# How a nanobody meets an ABM domain protein

The starting design is a 114-residue nanobody that sits against a helical face and the neighboring strands of its target, an ABM domain-containing protein from Bacteroidota. All structures and binding outcomes here are computed predictions, not measurements.

The target sequence, possibly one domain of the protein: MKPATAFPLLLAGALLAYSCSRPAGKAPAAAPQNMMIRLSEIEIEPRYLAEYTAILREESASSVRLEPGVISIYPMQQQAAPQQIRILEIYASQEAYQAHLKTPHFQKYKTSTLPMVKALRLIDMQAIDPATMPALFRKLQR

The starting nanobody: QVQLVETGGGLVQPGGSLRLSCTASGFTYNIPLMTWYRQAPGKQRELVAVIFIENNNTNYTDSVRGRFTISRDNTKNMVYLQMNSLKPEDTAVYYCNVDYSSSWGQGTQVTVSS

Numbering runs sequentially along each chain, without an antibody scheme. In the nanobody's first binding loop, CDR1, Tyr29, Pro32 and Leu33 cover target Gln98, Leu101 and Lys102. CDR2 lies along the target's helical stretch from Phe106 to Leu114. In CDR3, Asp99, Tyr100 and Ser102 link the target's helical Tyr97 to its strand residues Arg38, Leu122 and Asp124. Each new design is compared with the best so far, called the working design.

## CDR3 and the surface around target Lys110

With p.Phe52Leu + p.Tyr100Asp, predicted binding is greatly improved. Binder Tyr100 rests against target Phe106, Lys110 and Leu122. Asp100 forms a salt bridge with that lysine instead, keeps the backbone hydrogen bond to target Arg38 and adds one to Tyr97. The smaller Leu52 still touches target Gln107 and Thr111 but leaves Phe106 and Lys110, which binder Leu33 and Val50 now reach. Pairing the lysine's charge plausibly helps, though the changes cannot be credited separately. Both enter the working design.

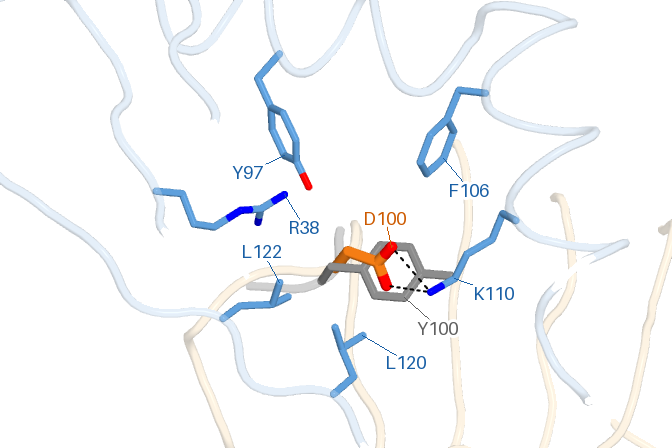
The p.Tyr100Asp change near target Arg38, Tyr97 and Lys110, with the old side chain gray, the new one orange and target residues blue. The close-ups each come from a single predicted structure, whose polar contacts are dashed; some don't hold up in repeat predictions, and the text doesn't count them.

The design p.Tyr29Thr + p.Asp99Tyr ranks far worse. Thr29 trades the ring's contact with target Gln98 for a hydrogen bond, while Tyr99 loses the aspartate's hydrogen bond to that glutamine and simply leans on it. Binder Leu33 also loses target Leu101, and binder Val50 loses target Lys110, suggesting that the surrounding fit loosens.

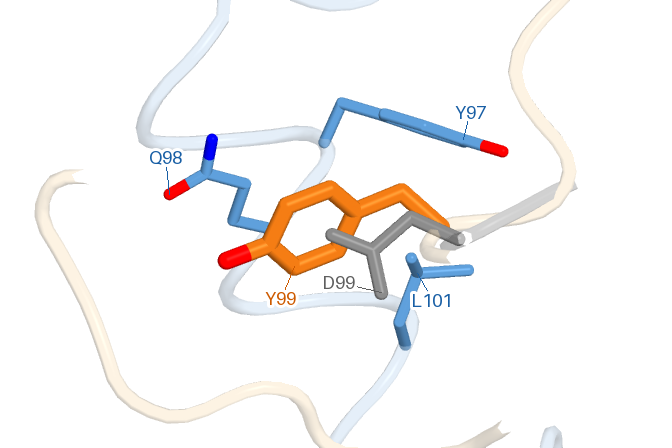
The p.Asp99Tyr change beside target Tyr97, Gln98 and Leu101.

Combining p.Asp99Gln + p.Asp100Tyr gives a much poorer predicted binder. No reliable placement emerges, so its contacts cannot be read. The changes remove both CDR3 carboxylates, which engage target Gln98 and Lys110 in the working design, and the loop may need that charge near a basic patch.

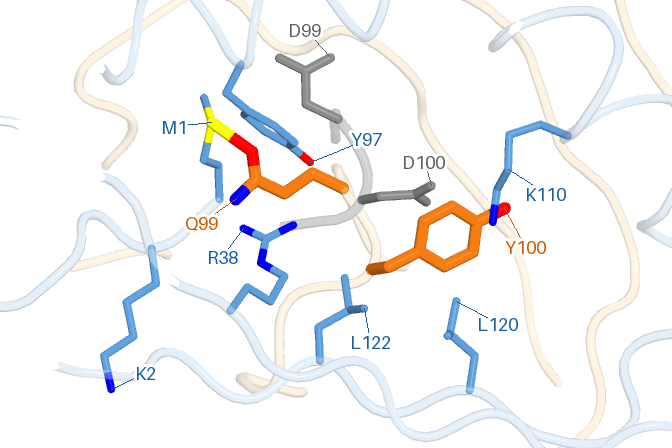
The p.Asp99Gln + p.Asp100Tyr changes, with target Arg38, Tyr97, Lys110 and Leu122.

## The loops along the target's helices

The design p.Asn30Asp + p.Leu33Arg + p.Asn59Thr + p.Ser101Ala is expected to be a much weaker binder. Its position on the target is also uncertain. In the working design, binder Asn30 and Ser101 only graze the target, whereas Leu33 sits against target Leu101 and Phe106, and Asn59 bonds to the backbone of target Thr111. A charged arginine may suit that hydrophobic spot poorly, and threonine may not reach that backbone.

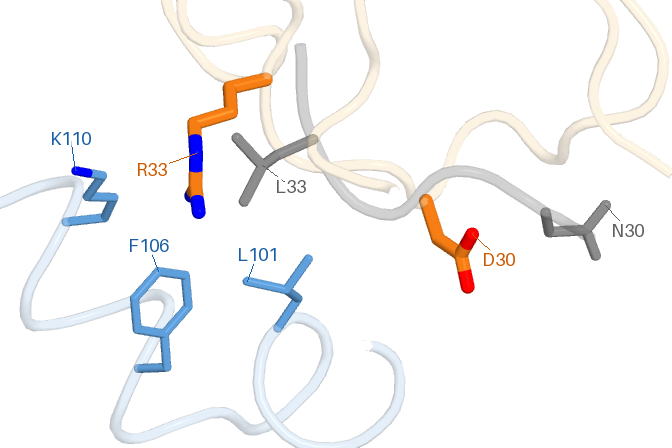
The p.Asn30Asp + p.Leu33Arg changes, with target Leu101, Phe106 and Lys110.

With p.Thr35Asn + p.Val50Ile + p.Leu52Phe + p.Asp99Arg, predicted binding is sharply reduced. Binder positions 35 and 50 keep their partners, and Phe52 recovers its starting contacts. Arg99 touches more of the target than aspartate does, but brings positive charge close to target Arg38 and Lys110. Binder Asp100 loses both its bond to that arginine and its salt bridge to that lysine. Repulsion and the disrupted pairing probably outweigh the added contact.

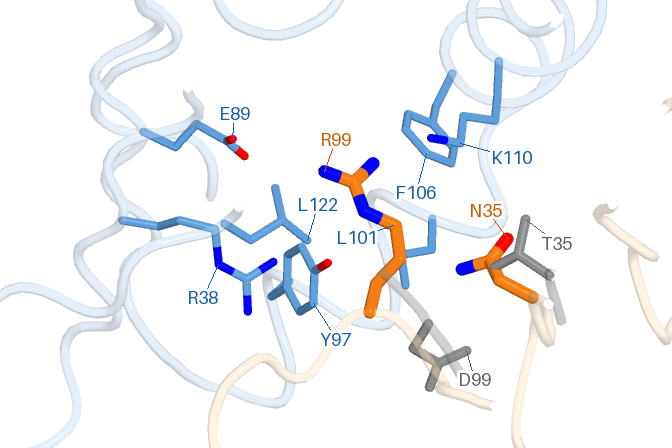
The p.Thr35Asn + p.Asp99Arg changes, with target Arg38, Tyr97, Phe106 and Lys110.

The combination p.Leu52Tyr + p.Asn59Lys + p.Ser101Thr + p.Ser102Asn ranks far worse. It yields no trustworthy arrangement, leaving only the old contacts as clues. Binder Leu52 fits against target Gln107 and Thr111, while binder Asn59 and Ser102 bond to the target's Thr111 backbone and Asp124. Larger residues could upset any of these.

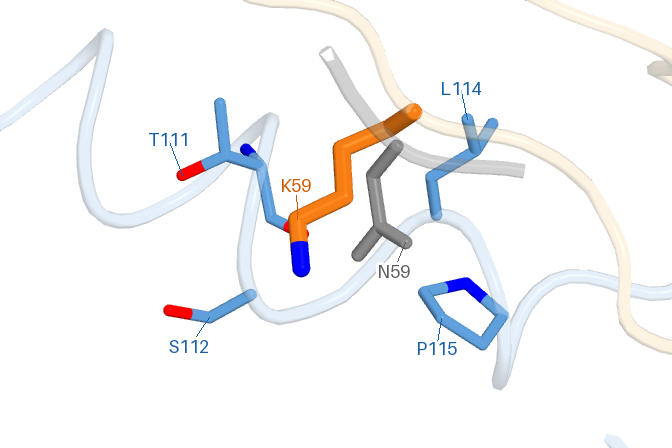
The p.Asn59Lys change near target Thr111, Ser112, Leu114 and Pro115.

## CDR1 and its neighbors around target Leu101

The design p.Asn30Asp + p.Pro32Ala + p.Leu33Phe + p.Ser102Thr is a better predicted binder. Where Asn30 only brushes target Lys102, Asp30 makes a backbone hydrogen bond to it. Ala32 gives up that lysine but stays on target Leu101. Phe33 keeps target Leu101 and Phe106 and extends to Lys110, and Thr102 preserves the hydrogen bond to target Asp124 while fitting against both it and Leu122.

Binder Val50 loses its contact with target Lys110, and binder Asp99 its hydrogen bond to target Gln98. Fuller coverage by the new ring and methyl group may more than compensate, although no single change is isolated. All four are carried into the working design.

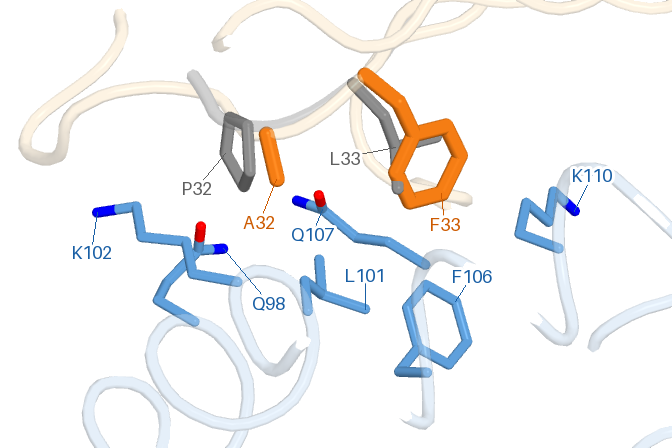
The p.Pro32Ala + p.Leu33Phe changes, with target Leu101, Lys102, Phe106 and Lys110.

With p.Tyr29Phe + p.Ile53Thr, predicted binding is reduced. In the working design, Tyr29 hydrogen-bonds to target Glu95 and lies against Glu95 and Gln98. Phe29 holds no lasting contact, and binder Ala32 and Gln44 lose target Leu101 and Ala119, respectively. Binder position 53 has no stable partner either way, so the missing hydroxyl is the likelier cause, though an indirect effect of Thr53 is possible.

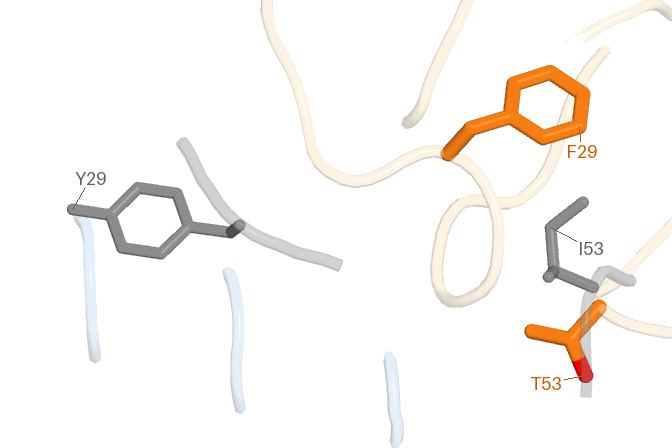
The p.Tyr29Phe + p.Ile53Thr changes, with the old binder laid onto the new pose and no target residue close enough to draw.

The design p.Ile31Pro + p.Ala32Pro + p.Phe33Tyr + p.Asn56Gly is expected to be a much weaker binder. The contacts do not explain this: Tyr33 has the same partners as Phe33, Pro32 regains target Lys102, and binder positions 31 and 56 stay unengaged. Consecutive prolines might strain the loop, or the new hydroxyl might be costly to bury.

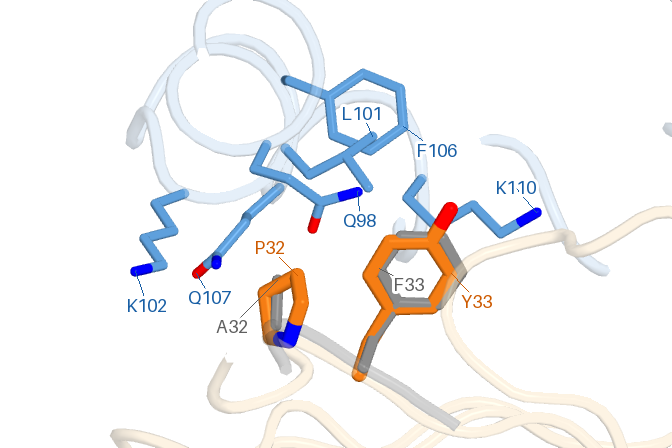
The p.Ala32Pro + p.Phe33Tyr changes near target Leu101, Lys102, Phe106 and Lys110.

The set p.Phe33Leu + p.Val50Ile + p.Leu52Asn + p.Asp99Glu ranks worse. Glu99 keeps the aspartate's contacts, Ile50 adds target Lys110, and binder Glu54 gains a salt bridge to target Lys102. However, binder positions 32 and 33 both leave target Leu101, and Asn52 exchanges leucine's fit against target Gln107 and Thr111 for a hydrogen bond to Gln107. The gains apparently do not repay the lost nonpolar contact.

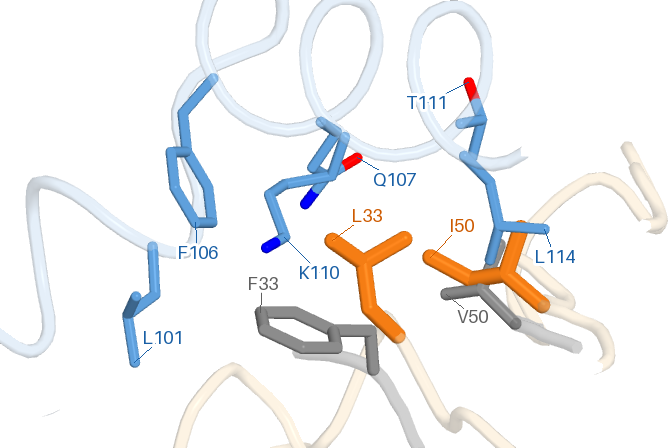
The p.Phe33Leu + p.Val50Ile changes, with target Leu101, Phe106, Lys110 and Leu114.

## CDR3 between helix and strands

With p.Tyr29Lys + p.Asp30Thr + p.Asp99Thr + p.Asp100Glu, predicted binding is greatly reduced. Glu100 retains the salt bridge to target Lys110 and hydrogen-bonds to Tyr97. But Lys29 loses the hydrogen bond to target Glu95, and Thr30 and Thr99 lose the backbone bonds to target Lys102 and Tyr97. An acid at binder position 100 seems insufficient when the surrounding bonds go.

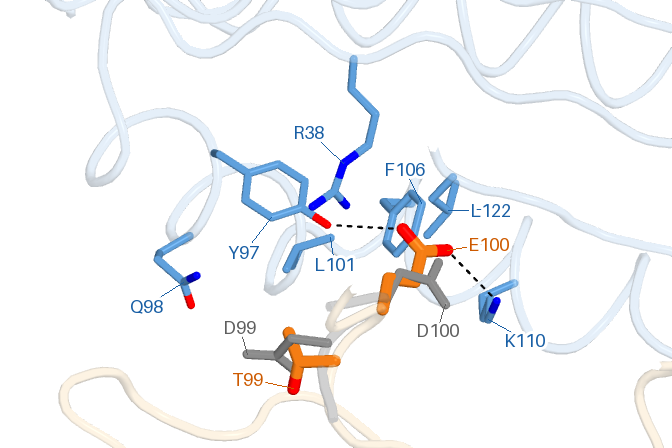
The p.Asp99Thr + p.Asp100Glu changes among target Arg38, Tyr97, Leu101 and Lys110.

The design p.Asp30Gln + p.Val50Tyr + p.Asp100Met + p.Thr102Met is a far poorer predicted binder. How it would sit is unresolved. Methionine can reproduce neither the salt bridge to target Lys110 nor threonine's hydrogen bond to target Asp124, and tyrosine may crowd the space beside target Thr111 and Leu114.

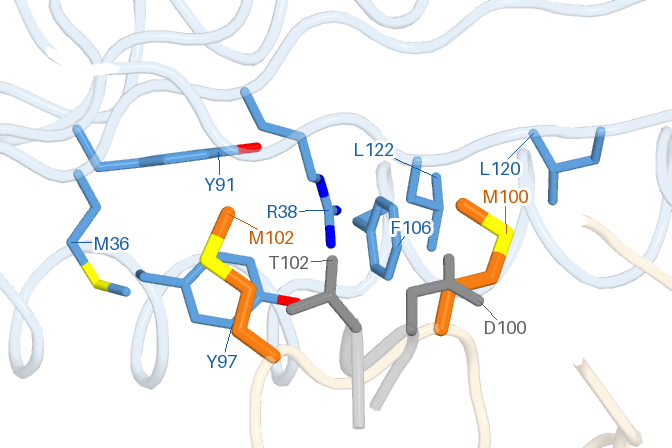
The p.Asp100Met + p.Thr102Met changes, with target Met36, Arg38, Tyr97 and Leu122.

The combination p.Ala32Glu + p.Thr35Glu + p.Asp99His + p.Thr102Phe ranks far worse. The nanobody shifts on the target. Phe102 spreads over a patch including target Met36, Arg38 and Tyr91 but loses the hydrogen bond to Asp124. Glu32 moves from target Leu101 to Gln107, His99 swaps its bond to target Tyr97 for one to the Leu101 backbone, and binder position 35 still only skims target Lys110. The framework gains target Leu122 and Ile123 while losing Val117 and Ala119. The new contacts seem to come at the expense of the original fit.

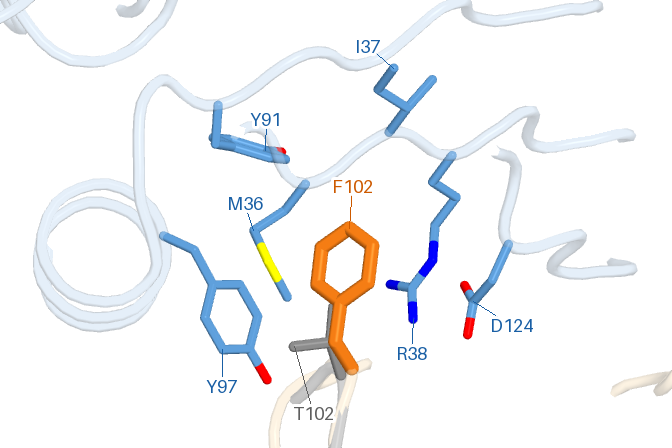
The p.Thr102Phe change near target Met36, Arg38, Tyr91 and Asp124, with the old binder laid onto the new pose.

## Around target Phe106

The pair p.Phe33Gln + p.Val50Gly is expected to give a weaker binder. Gln33 keeps target Lys110 but loses Leu101 and Phe106. Gly50 hardly reaches target Leu114, whereas valine meets both it and Thr111. Each change strips nonpolar contact from the helical face, which is the likely cost.

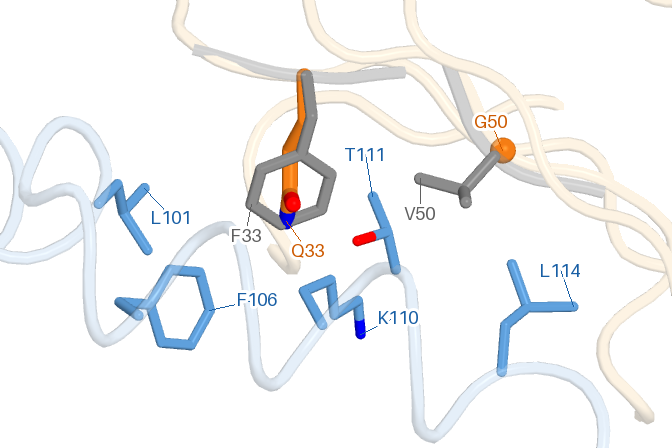
The p.Phe33Gln + p.Val50Gly changes, with target Leu101, Phe106, Thr111 and Leu114.

With p.Phe33His + p.Asp100Leu, predicted binding is reduced. His33 loses target Leu101. Leu100 keeps the backbone bond to target Arg38 and touches Phe106, but cannot pair with Lys110. Gains elsewhere, including a hydrogen bond from binder Gln44 to target Glu43, may soften these losses.

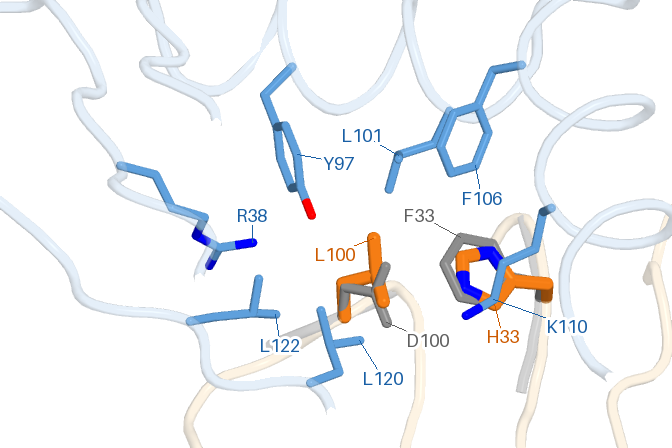
The p.Phe33His + p.Asp100Leu changes, with target Arg38, Leu101, Phe106 and Lys110.

## The whole interface

The best design overall carries p.Asn30Asp + p.Pro32Ala + p.Leu33Phe + p.Phe52Leu + p.Tyr100Asp + p.Ser102Thr. It ranks far better than the starting design, and its interface is predicted with confidence.

Its sequence: QVQLVETGGGLVQPGGSLRLSCTASGFTYDIAFMTWYRQAPGKQRELVAVILIENNNTNYTDSVRGRFTISRDNTKNMVYLQMNSLKPEDTAVYYCNVDDSTSWGQGTQVTVSS

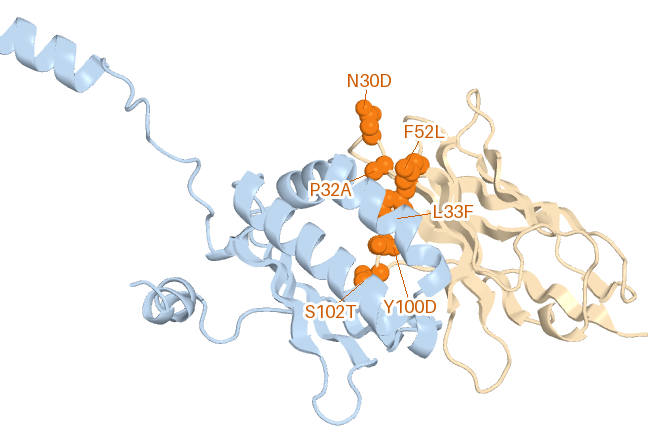
The whole final complex, with the target pale blue, the binder pale orange and side chains that differ from the start as orange spheres.

Because every design changes several residues together, preferences at single positions remain inferences. On the helical face, the predictions favor nonpolar side chains: binder Phe33 and a small Ala32 over target Leu101, with the ring also covering Phe106, and modestly sized binder Val50 and Leu52 along target Gln107, Thr111 and Leu114. In CDR3 they favor aspartates at 99 and 100, with backbone bonds to target Tyr97 and Arg38 and a salt bridge from Asp100 to target Lys110. At binder position 102 they favor a small hydroxyl-bearing residue facing target Asp124.

Around this center, the favored design bonds binder Tyr29 to target Glu95, the binder Asp30 backbone to target Lys102, and binder Asn59 to the target Thr111 backbone. Its framework contributes too, with Gln44 and Leu47 against target Val117, Ala119 and Leu120, and Asp62 paired with target Arg47.

The predictions argue against positive charge at binder position 99, polar or charged replacements for Phe33, consecutive prolines in CDR1, bulk at 102 and loss of the Tyr29 hydroxyl. They favor keeping target Leu101 covered and the CDR3 bonds intact over collecting extra contacts elsewhere.